The starting design was an antibody Fv modelled against a bacterial DUF6429 domain-containing protein, where it sat on a largely helical, acidic surface.

Target: MDEQDIDTDRIDEAVLALMFLTLHDLDRTSGTCRAWKTFDWDALGRLYEGGLINNPVGKAKSVVLTSAGRERCERLFHGLFCARRKASV

Starting design: VH: QVQLQQSGPRLVRPSQTLSLTCAISGDSLTSLMFALSWIRQSPSRGLEWLGRTVTNADGGNYYAVSVKSRITVNPDTSRNQFTLQLNSVTPEDTALYYCARLKRLSKDSYYFQYWGQGTLVTVSS VL: QSALTQPASVSGSPGQSITISCTGTSSDVGNKNSVSWYQQHPDKAPKVLLYDVSKRPSGVSSRFSGSKSGNTASLTISGLQAEDQADYHCSSYAGDGTFVFGGGTKLTVL

Binder residues carry H: or L: for the heavy or light chain, target residues have no prefix, and numbering is sequential along each chain. All structures and outcomes here were computed, and none was confirmed by experiment.

CDR-H3 supplied salt bridges, from H:R101 and H:K103 to D9 and from H:R104 to E49. CDR-H1 lay against D12, E13 and R72, CDR-H2 covered Y48 to G50, and the light chain reached E3 and D5.

## Variant 1: H:34 and H:55

The swaps were F to Y at position H:34, which had no stable contact, and T to I at position H:55, which hydrogen-bonded to the G50 backbone. For this pair, the model expected binding to fall. No reliable pose emerged, so the loss of threonine's hydroxyl was only a possible cause.

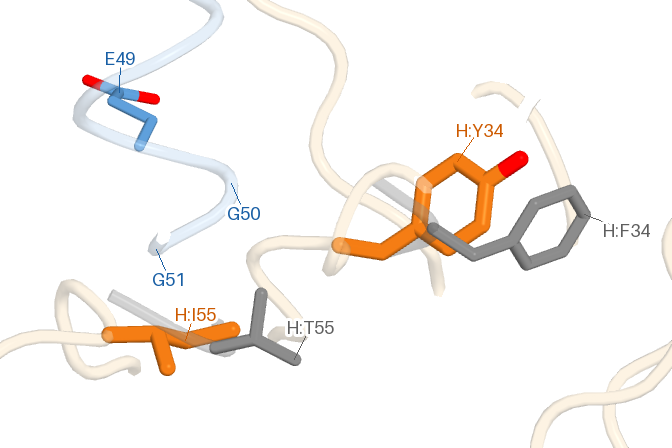
H:T55 to I and H:F34 to Y near E49, G50 and G51, with old side chains gray, new ones orange and target residues blue. Here and below, any dashes link polar atoms that lie close in one sampled model; only those that persist from model to model count as bonds in the text.

## Variant 2: L:54 and L:57

In CDR-L2, S to R at position L:54 came with P to M at position L:57. The serine had no lasting contact, and the proline grazed D5. With both introduced, the binder was predicted to be neither tighter nor weaker. Neither new side chain engaged the target, which probably explained the indifference.

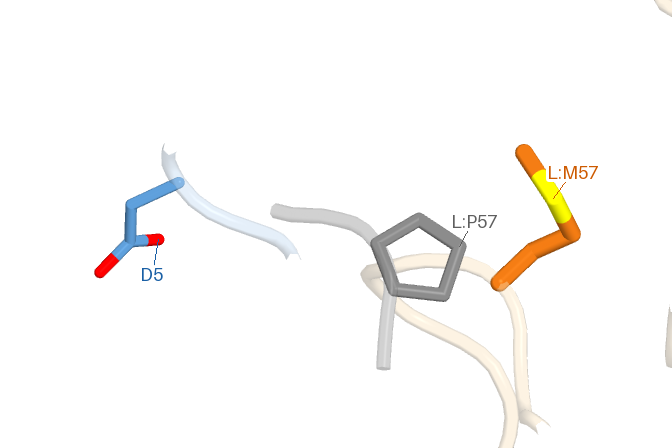
H-to-target neighbour D5 beside the swap of L:P57 to M.

## Variant 3: H:29 and H:103

This variant combined L to Y at position H:29 with K to E at position H:103. The leucine touched L76 and bonded to R72 through its backbone, while the lysine bonded to T8 and paired with D9. Under these swaps, predicted binding was worse. The model could not place the binder with confidence, though repulsion between the new glutamate and D9 was a plausible reason.

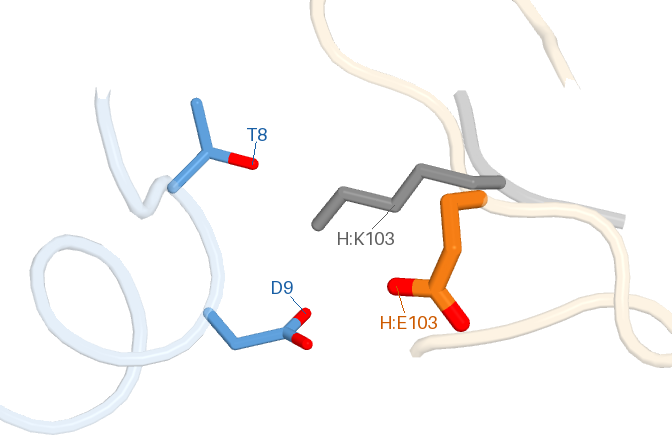
H:K103 to E near T8 and D9, with the variant laid onto the earlier pose.

## Variant 4: H:32 and H:55

L to W at position H:32 replaced a residue that brushed G50, L52 and R72, and T to Y at position H:55 replaced the partner of the G50 backbone. Against this target, the pair was computed to be unfavorable. The pose was uncertain, but two large rings may have crowded the surface around G50.

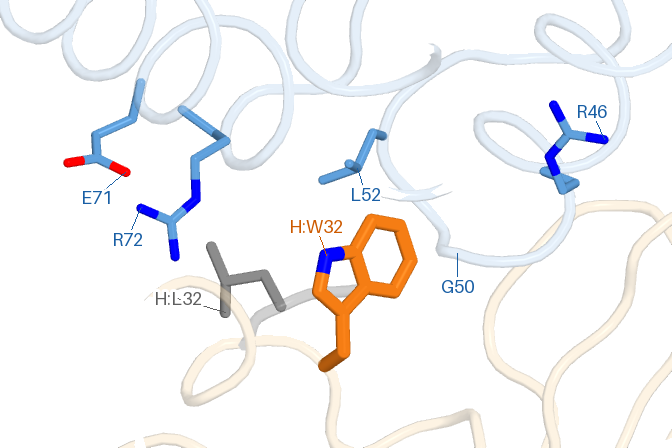
H:L32 to W among G50, L52 and R72, with the variant laid onto the earlier pose.

## Variant 5: H:106 and L:57

S to Y at position H:106, which rested on D42, accompanied P to K at position L:57, which grazed D5. The pair was evaluated for its effect on binding, and the prediction was neutral. H:Y106 still rested on D42, and L:K57 formed a salt bridge with D5. A charge pair at the rim may barely repay the cost of displacing water.

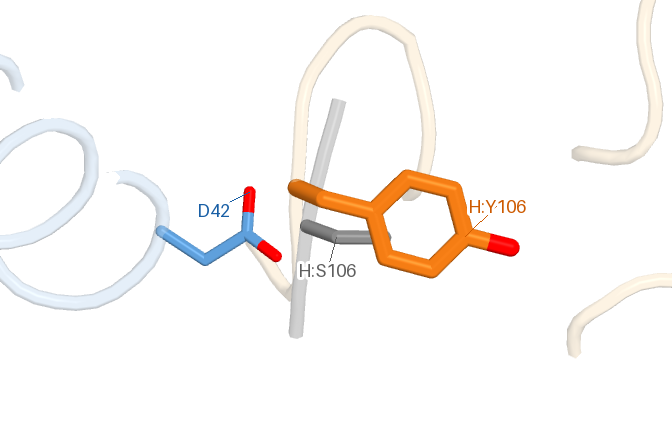
H:S106 to Y beside D42.

## Variant 6: H:105 and L:51

The swaps were L to F at position H:105, whose backbone bonded to R46, and Y to V at position L:51, a framework residue hydrogen-bonded to D5. The model expected binding to drop. It gave no dependable pose to explain this, although valine lacks the hydroxyl needed to keep the D5 bond.

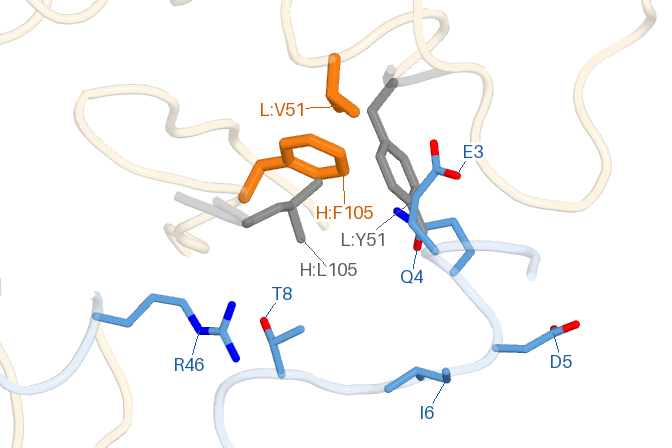
H:L105 to F and L:Y51 to V near D5, T8 and R46.

## Variant 7: H:33 and H:60

M to Y at position H:33 came with G to R at position H:60. The methionine lay against D12, L47 and L52, and the glycine had no stable contact. Once these were introduced, the design became a far tighter binder in the prediction, and it replaced the start as the working design.

H:Y33 lay against R46 and G50 and hydrogen-bonded to the R46 backbone. H:R60 covered Y48 and E49, with a backbone-to-backbone bond to E49. The pose shifted, bringing H:L32 onto D12 and E13 and breaking the H:T55 bond to G50. A closer fit along R46 to G50 probably helped, but neither swap was tested alone.

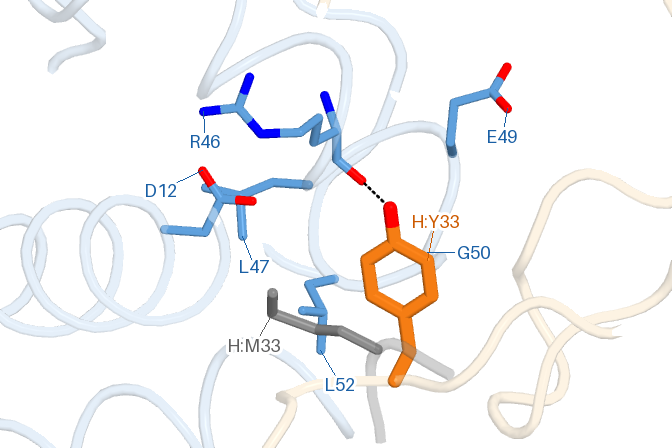
H:M33 to Y among D12, R46, L47, G50 and L52.

## Variant 8: H:105 and L:56

This variant made L to K at position H:105, whose backbone bonded to R46, and R to Y at position L:56, which skimmed E3 and D5. Under these swaps, modelled binding was essentially unaffected, and they were not kept. H:K105 retained the backbone bond and reached D5, I6 and T8, while L:Y56 only skimmed D5. Hydrogen bonds lost elsewhere, to D9 and G45, may have offset the additions.

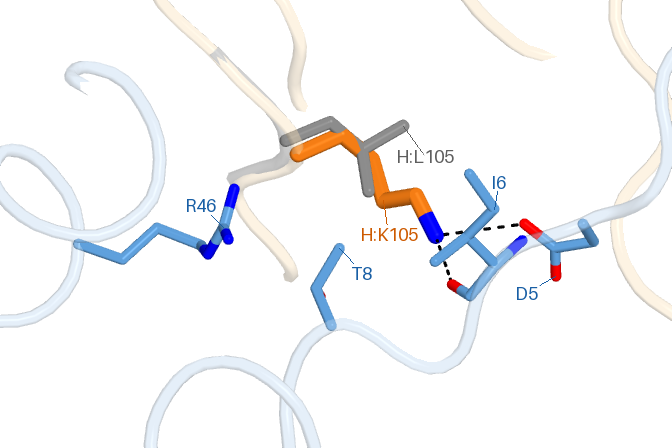
H:L105 to K near D5, I6, T8 and R46.

## Variant 9: H:52 and H:106

R to I at position H:52 was paired with S to G at position H:106. The arginine formed a salt bridge with E49, and the serine rested on D42. The computed effect on binding was strongly unfavorable. H:I52 made no lasting contact, H:G106 only brushed D42 and R46, and H:R60 let go of E49. The weakened hold on E49 was the likeliest cause, though a more flexible CDR-H3 could have contributed.

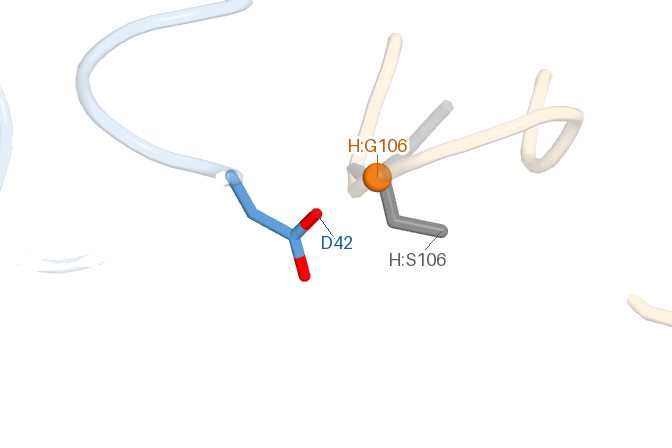
H:S106 to G beside D42.

## Variant 10: L:32 and L:58

The swaps were K to Y at position L:32, which had no stable contact, and S to I at position L:58, which touched D5 and bonded to it through its backbone. On evaluation, the predicted effect was favorable, and both swaps entered the working design.

L:I58 lay against D5 without the hydrogen bond, and L:Y32 did not engage the target. In the heavy chain, H:T30 gained a hydrogen bond to E13 and H:S31 traded its bond to D9 for one to R72. The local contacts did not explain the gain, which may have reflected a subtle reseating.

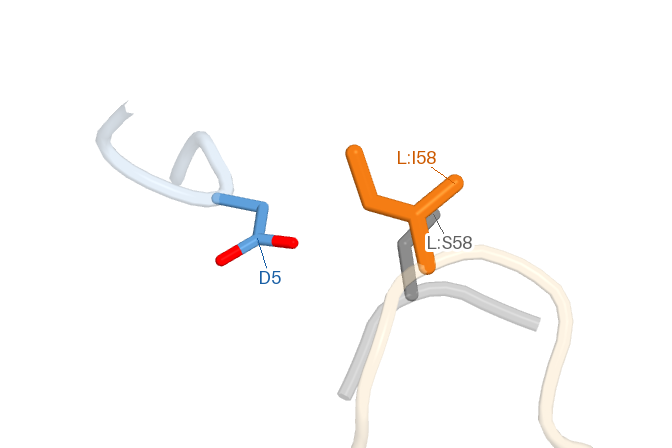
L:S58 to I beside D5.

## Variant 11: H:32 and H:56

L to E at position H:32 came with N to Y at position H:56. The leucine lay against D12, E13 and L52, with a backbone bond to R72, and the asparagine bonded to R72 and the G50 backbone. With both introduced, the binder was predicted to be far weaker. H:E32 formed salt bridges with R72 and R75, while H:Y56 settled on G51, L52 and A68. These apparently could not replace the leucine's packing and the asparagine's hydrogen bonds.

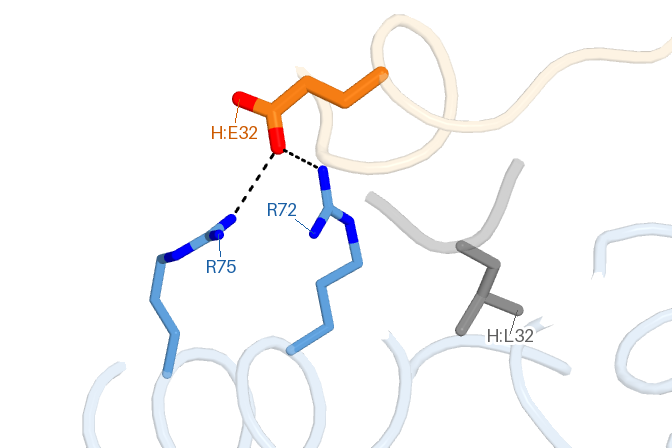
H:L32 to E near R72 and R75, with the old binder laid onto the new pose.

## Variant 12: H:60 and H:107

R to N at position H:60 changed the residue covering Y48 and E49, and K to R at position H:107 changed one that grazed D42. Under these swaps, predicted binding was far worse. H:N60 had no stable contact, whereas H:R107 grazed D42 as before. This pointed to the lost packing and backbone bond at H:60, although CDR-H1 also lost bonds to E13 and R72.

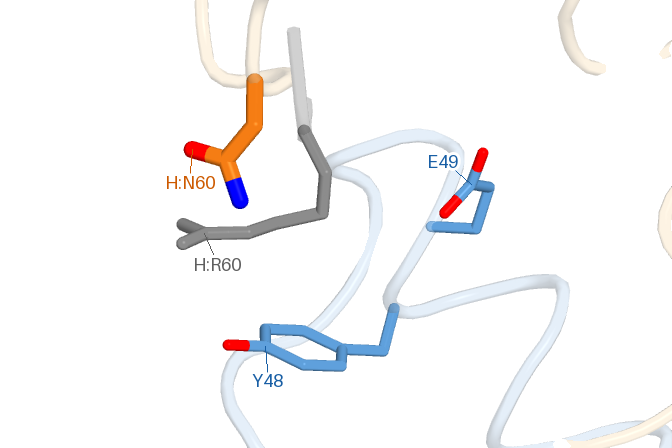
H:R60 to N beside Y48 and E49.

## Variant 13: H:60 and L:58

Here R to N at position H:60, over Y48 and E49, accompanied I to S at position L:58, against D5. For this target, the combination was modelled as strongly unfavorable. L:S58 regained its backbone bond to D5, but H:N60 merely brushed Y48. Large losses with different partner swaps made the asparagine the main suspect.

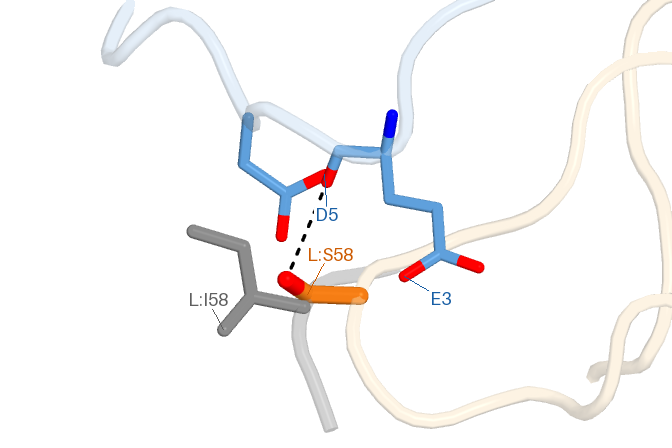
L:I58 to S near E3 and D5.

## Variant 14: H:56 and L:58

The swaps were N to H at position H:56, which bonded to G50 and R72, and I to K at position L:58, which lay against D5. When they were evaluated, the model's call was strongly unfavorable. H:H56 only skimmed G50 and G51, and L:K58 bonded to D5 through its backbone without forming a salt bridge. As with tyrosine, a ring at H:56 seemed unable to reproduce the small amide's hydrogen bonds, though the light-chain swap may also have mattered.

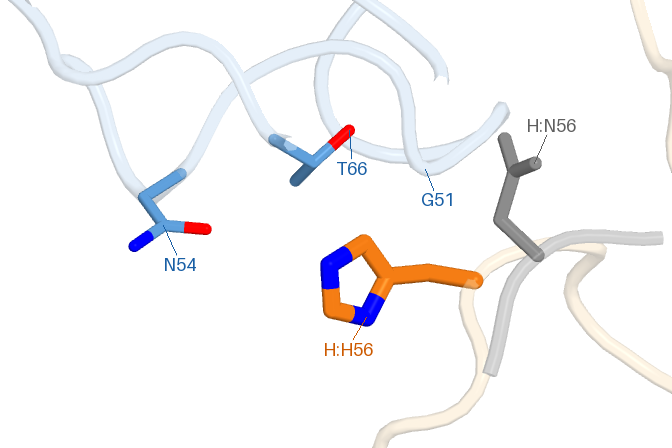
H:N56 to H near G51, N54 and T66, with the old binder laid onto the new pose.

## Variant 15: H:106 and H:110

In CDR-H3, S to E at position H:106 was paired with Y to R at position H:110. The serine rested on D42, and the tyrosine hydrogen-bonded to E49. The model expected binding to fall sharply. H:E106 barely reached D42 and R46, and H:R110 did not engage E49 despite its opposite charge. Repulsion from D42 and the lost tyrosine bond were both plausible causes.

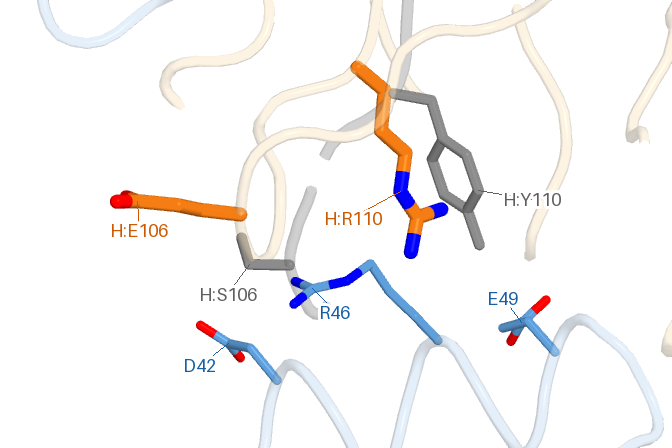
H:S106 to E and H:Y110 to R near D42, R46 and E49.

## Variant 16: H:35

The only swap was A to F at position H:35, where alanine had no stable contact. Once it was introduced, the binder was predicted to be tighter, and this became the working design. H:F35 lay against E49 and G50, H:V54 also met G50, and H:Y33 moved its hydrogen bond from R46 to D12. Glycine leaves its backbone exposed to a flat ring, so the phenylalanine probably filled a gap over G50.

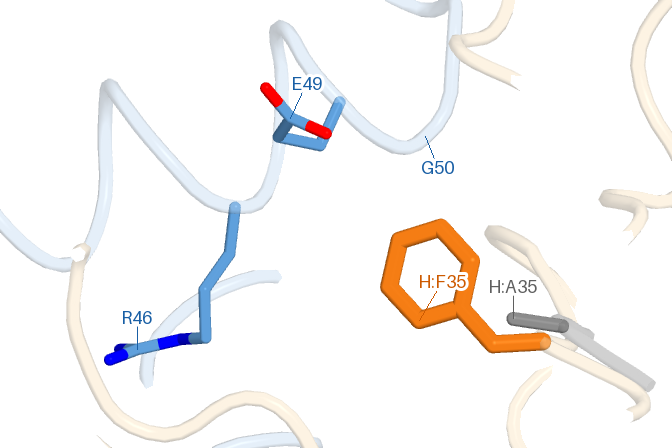
H:A35 to F near R46, E49 and G50.

## Variant 17: H:52 and H:106

R to N at position H:52 replaced a salt-bridge partner of E49, and S to H at position H:106 replaced the residue on D42. Under these swaps, computed binding was far worse. H:H106 stayed on D42, but H:N52 had no lasting contact and H:Y62 lost its hydrogen bond to E49. Since a ring had been tolerated at H:106 earlier, removing the arginine was the likelier cause.

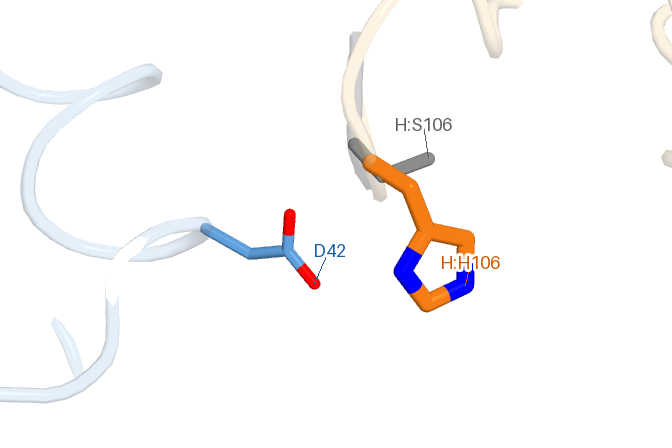
H:S106 to H beside D42.

## Variant 18: H:60 and L:57

R to H at position H:60, over Y48 and E49, came with P to H at position L:57, which grazed D5. The pair had essentially no predicted effect and was not kept. H:H60 preserved both the packing and the backbone bond to E49, and L:H57 still only grazed D5. Those contacts at H:60 therefore seemed to matter more than a full positive charge.

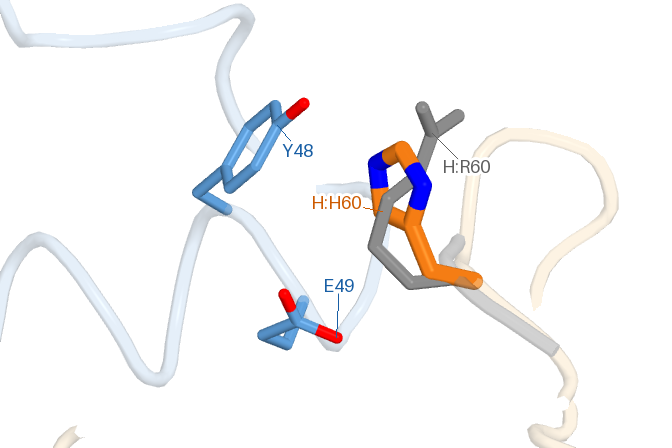
H:R60 to H beside Y48 and E49.

## The resulting design and what the target favored

Variant 16 ranked best, with a confidently modelled interface and far better predicted binding than the start. It carried H:Y33, H:F35, H:R60, L:Y32 and L:I58.

Final design: VH: QVQLQQSGPRLVRPSQTLSLTCAISGDSLTSLYFFLSWIRQSPSRGLEWLGRTVTNADGRNYYAVSVKSRITVNPDTSRNQFTLQLNSVTPEDTALYYCARLKRLSKDSYYFQYWGQGTLVTVSS VL: QSALTQPASVSGSPGQSITISCTGTSSDVGNYNSVSWYQQHPDKAPKVLLYDVSKRPIGVSSRFSGSKSGNTASLTISGLQAEDQADYHCSSYAGDGTFVFGGGTKLTVL

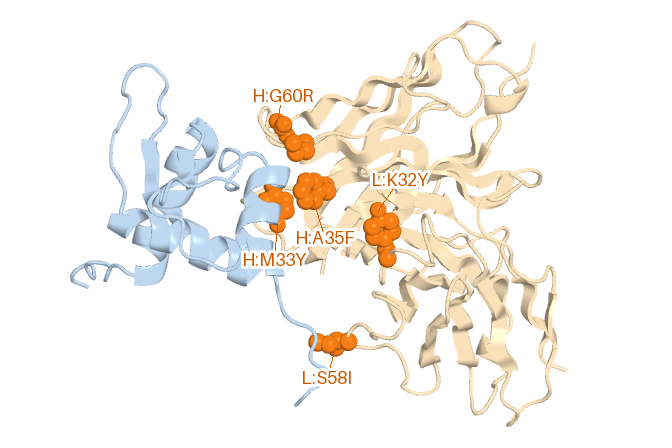
The whole final complex, with the target pale blue, the binder pale orange and side chains that differ from the start as orange spheres.

The predictions favored a heavy chain that enclosed Y48, E49 and G50. That meant arginine at H:52 to pair with E49, arginine or histidine at H:60, a small amide at H:56 linking G50 and R72, and aromatic rings at H:33 and H:35. Only H:F35 was tested alone, so the other preferences were inferred from paired swaps.

Around that core, the best model had leucine at H:32 packed among D12, E13, L52, R72 and L76, threonine at H:30 bonded to E13, and positive side chains at H:101 and H:103 for D9. The predictions also supported keeping tyrosine at H:110 and L:51 and isoleucine at L:58, while L:57 tolerated varied side chains.

They disfavored variants with acidic residues at H:32, H:103 or H:106, bulkier residues at H:55 or H:56, asparagine at H:60, or no arginine at H:52. New salt bridges did not reliably help, even on this acidic target, and the predictions instead favored close packing around G50 with the hold on E49 preserved.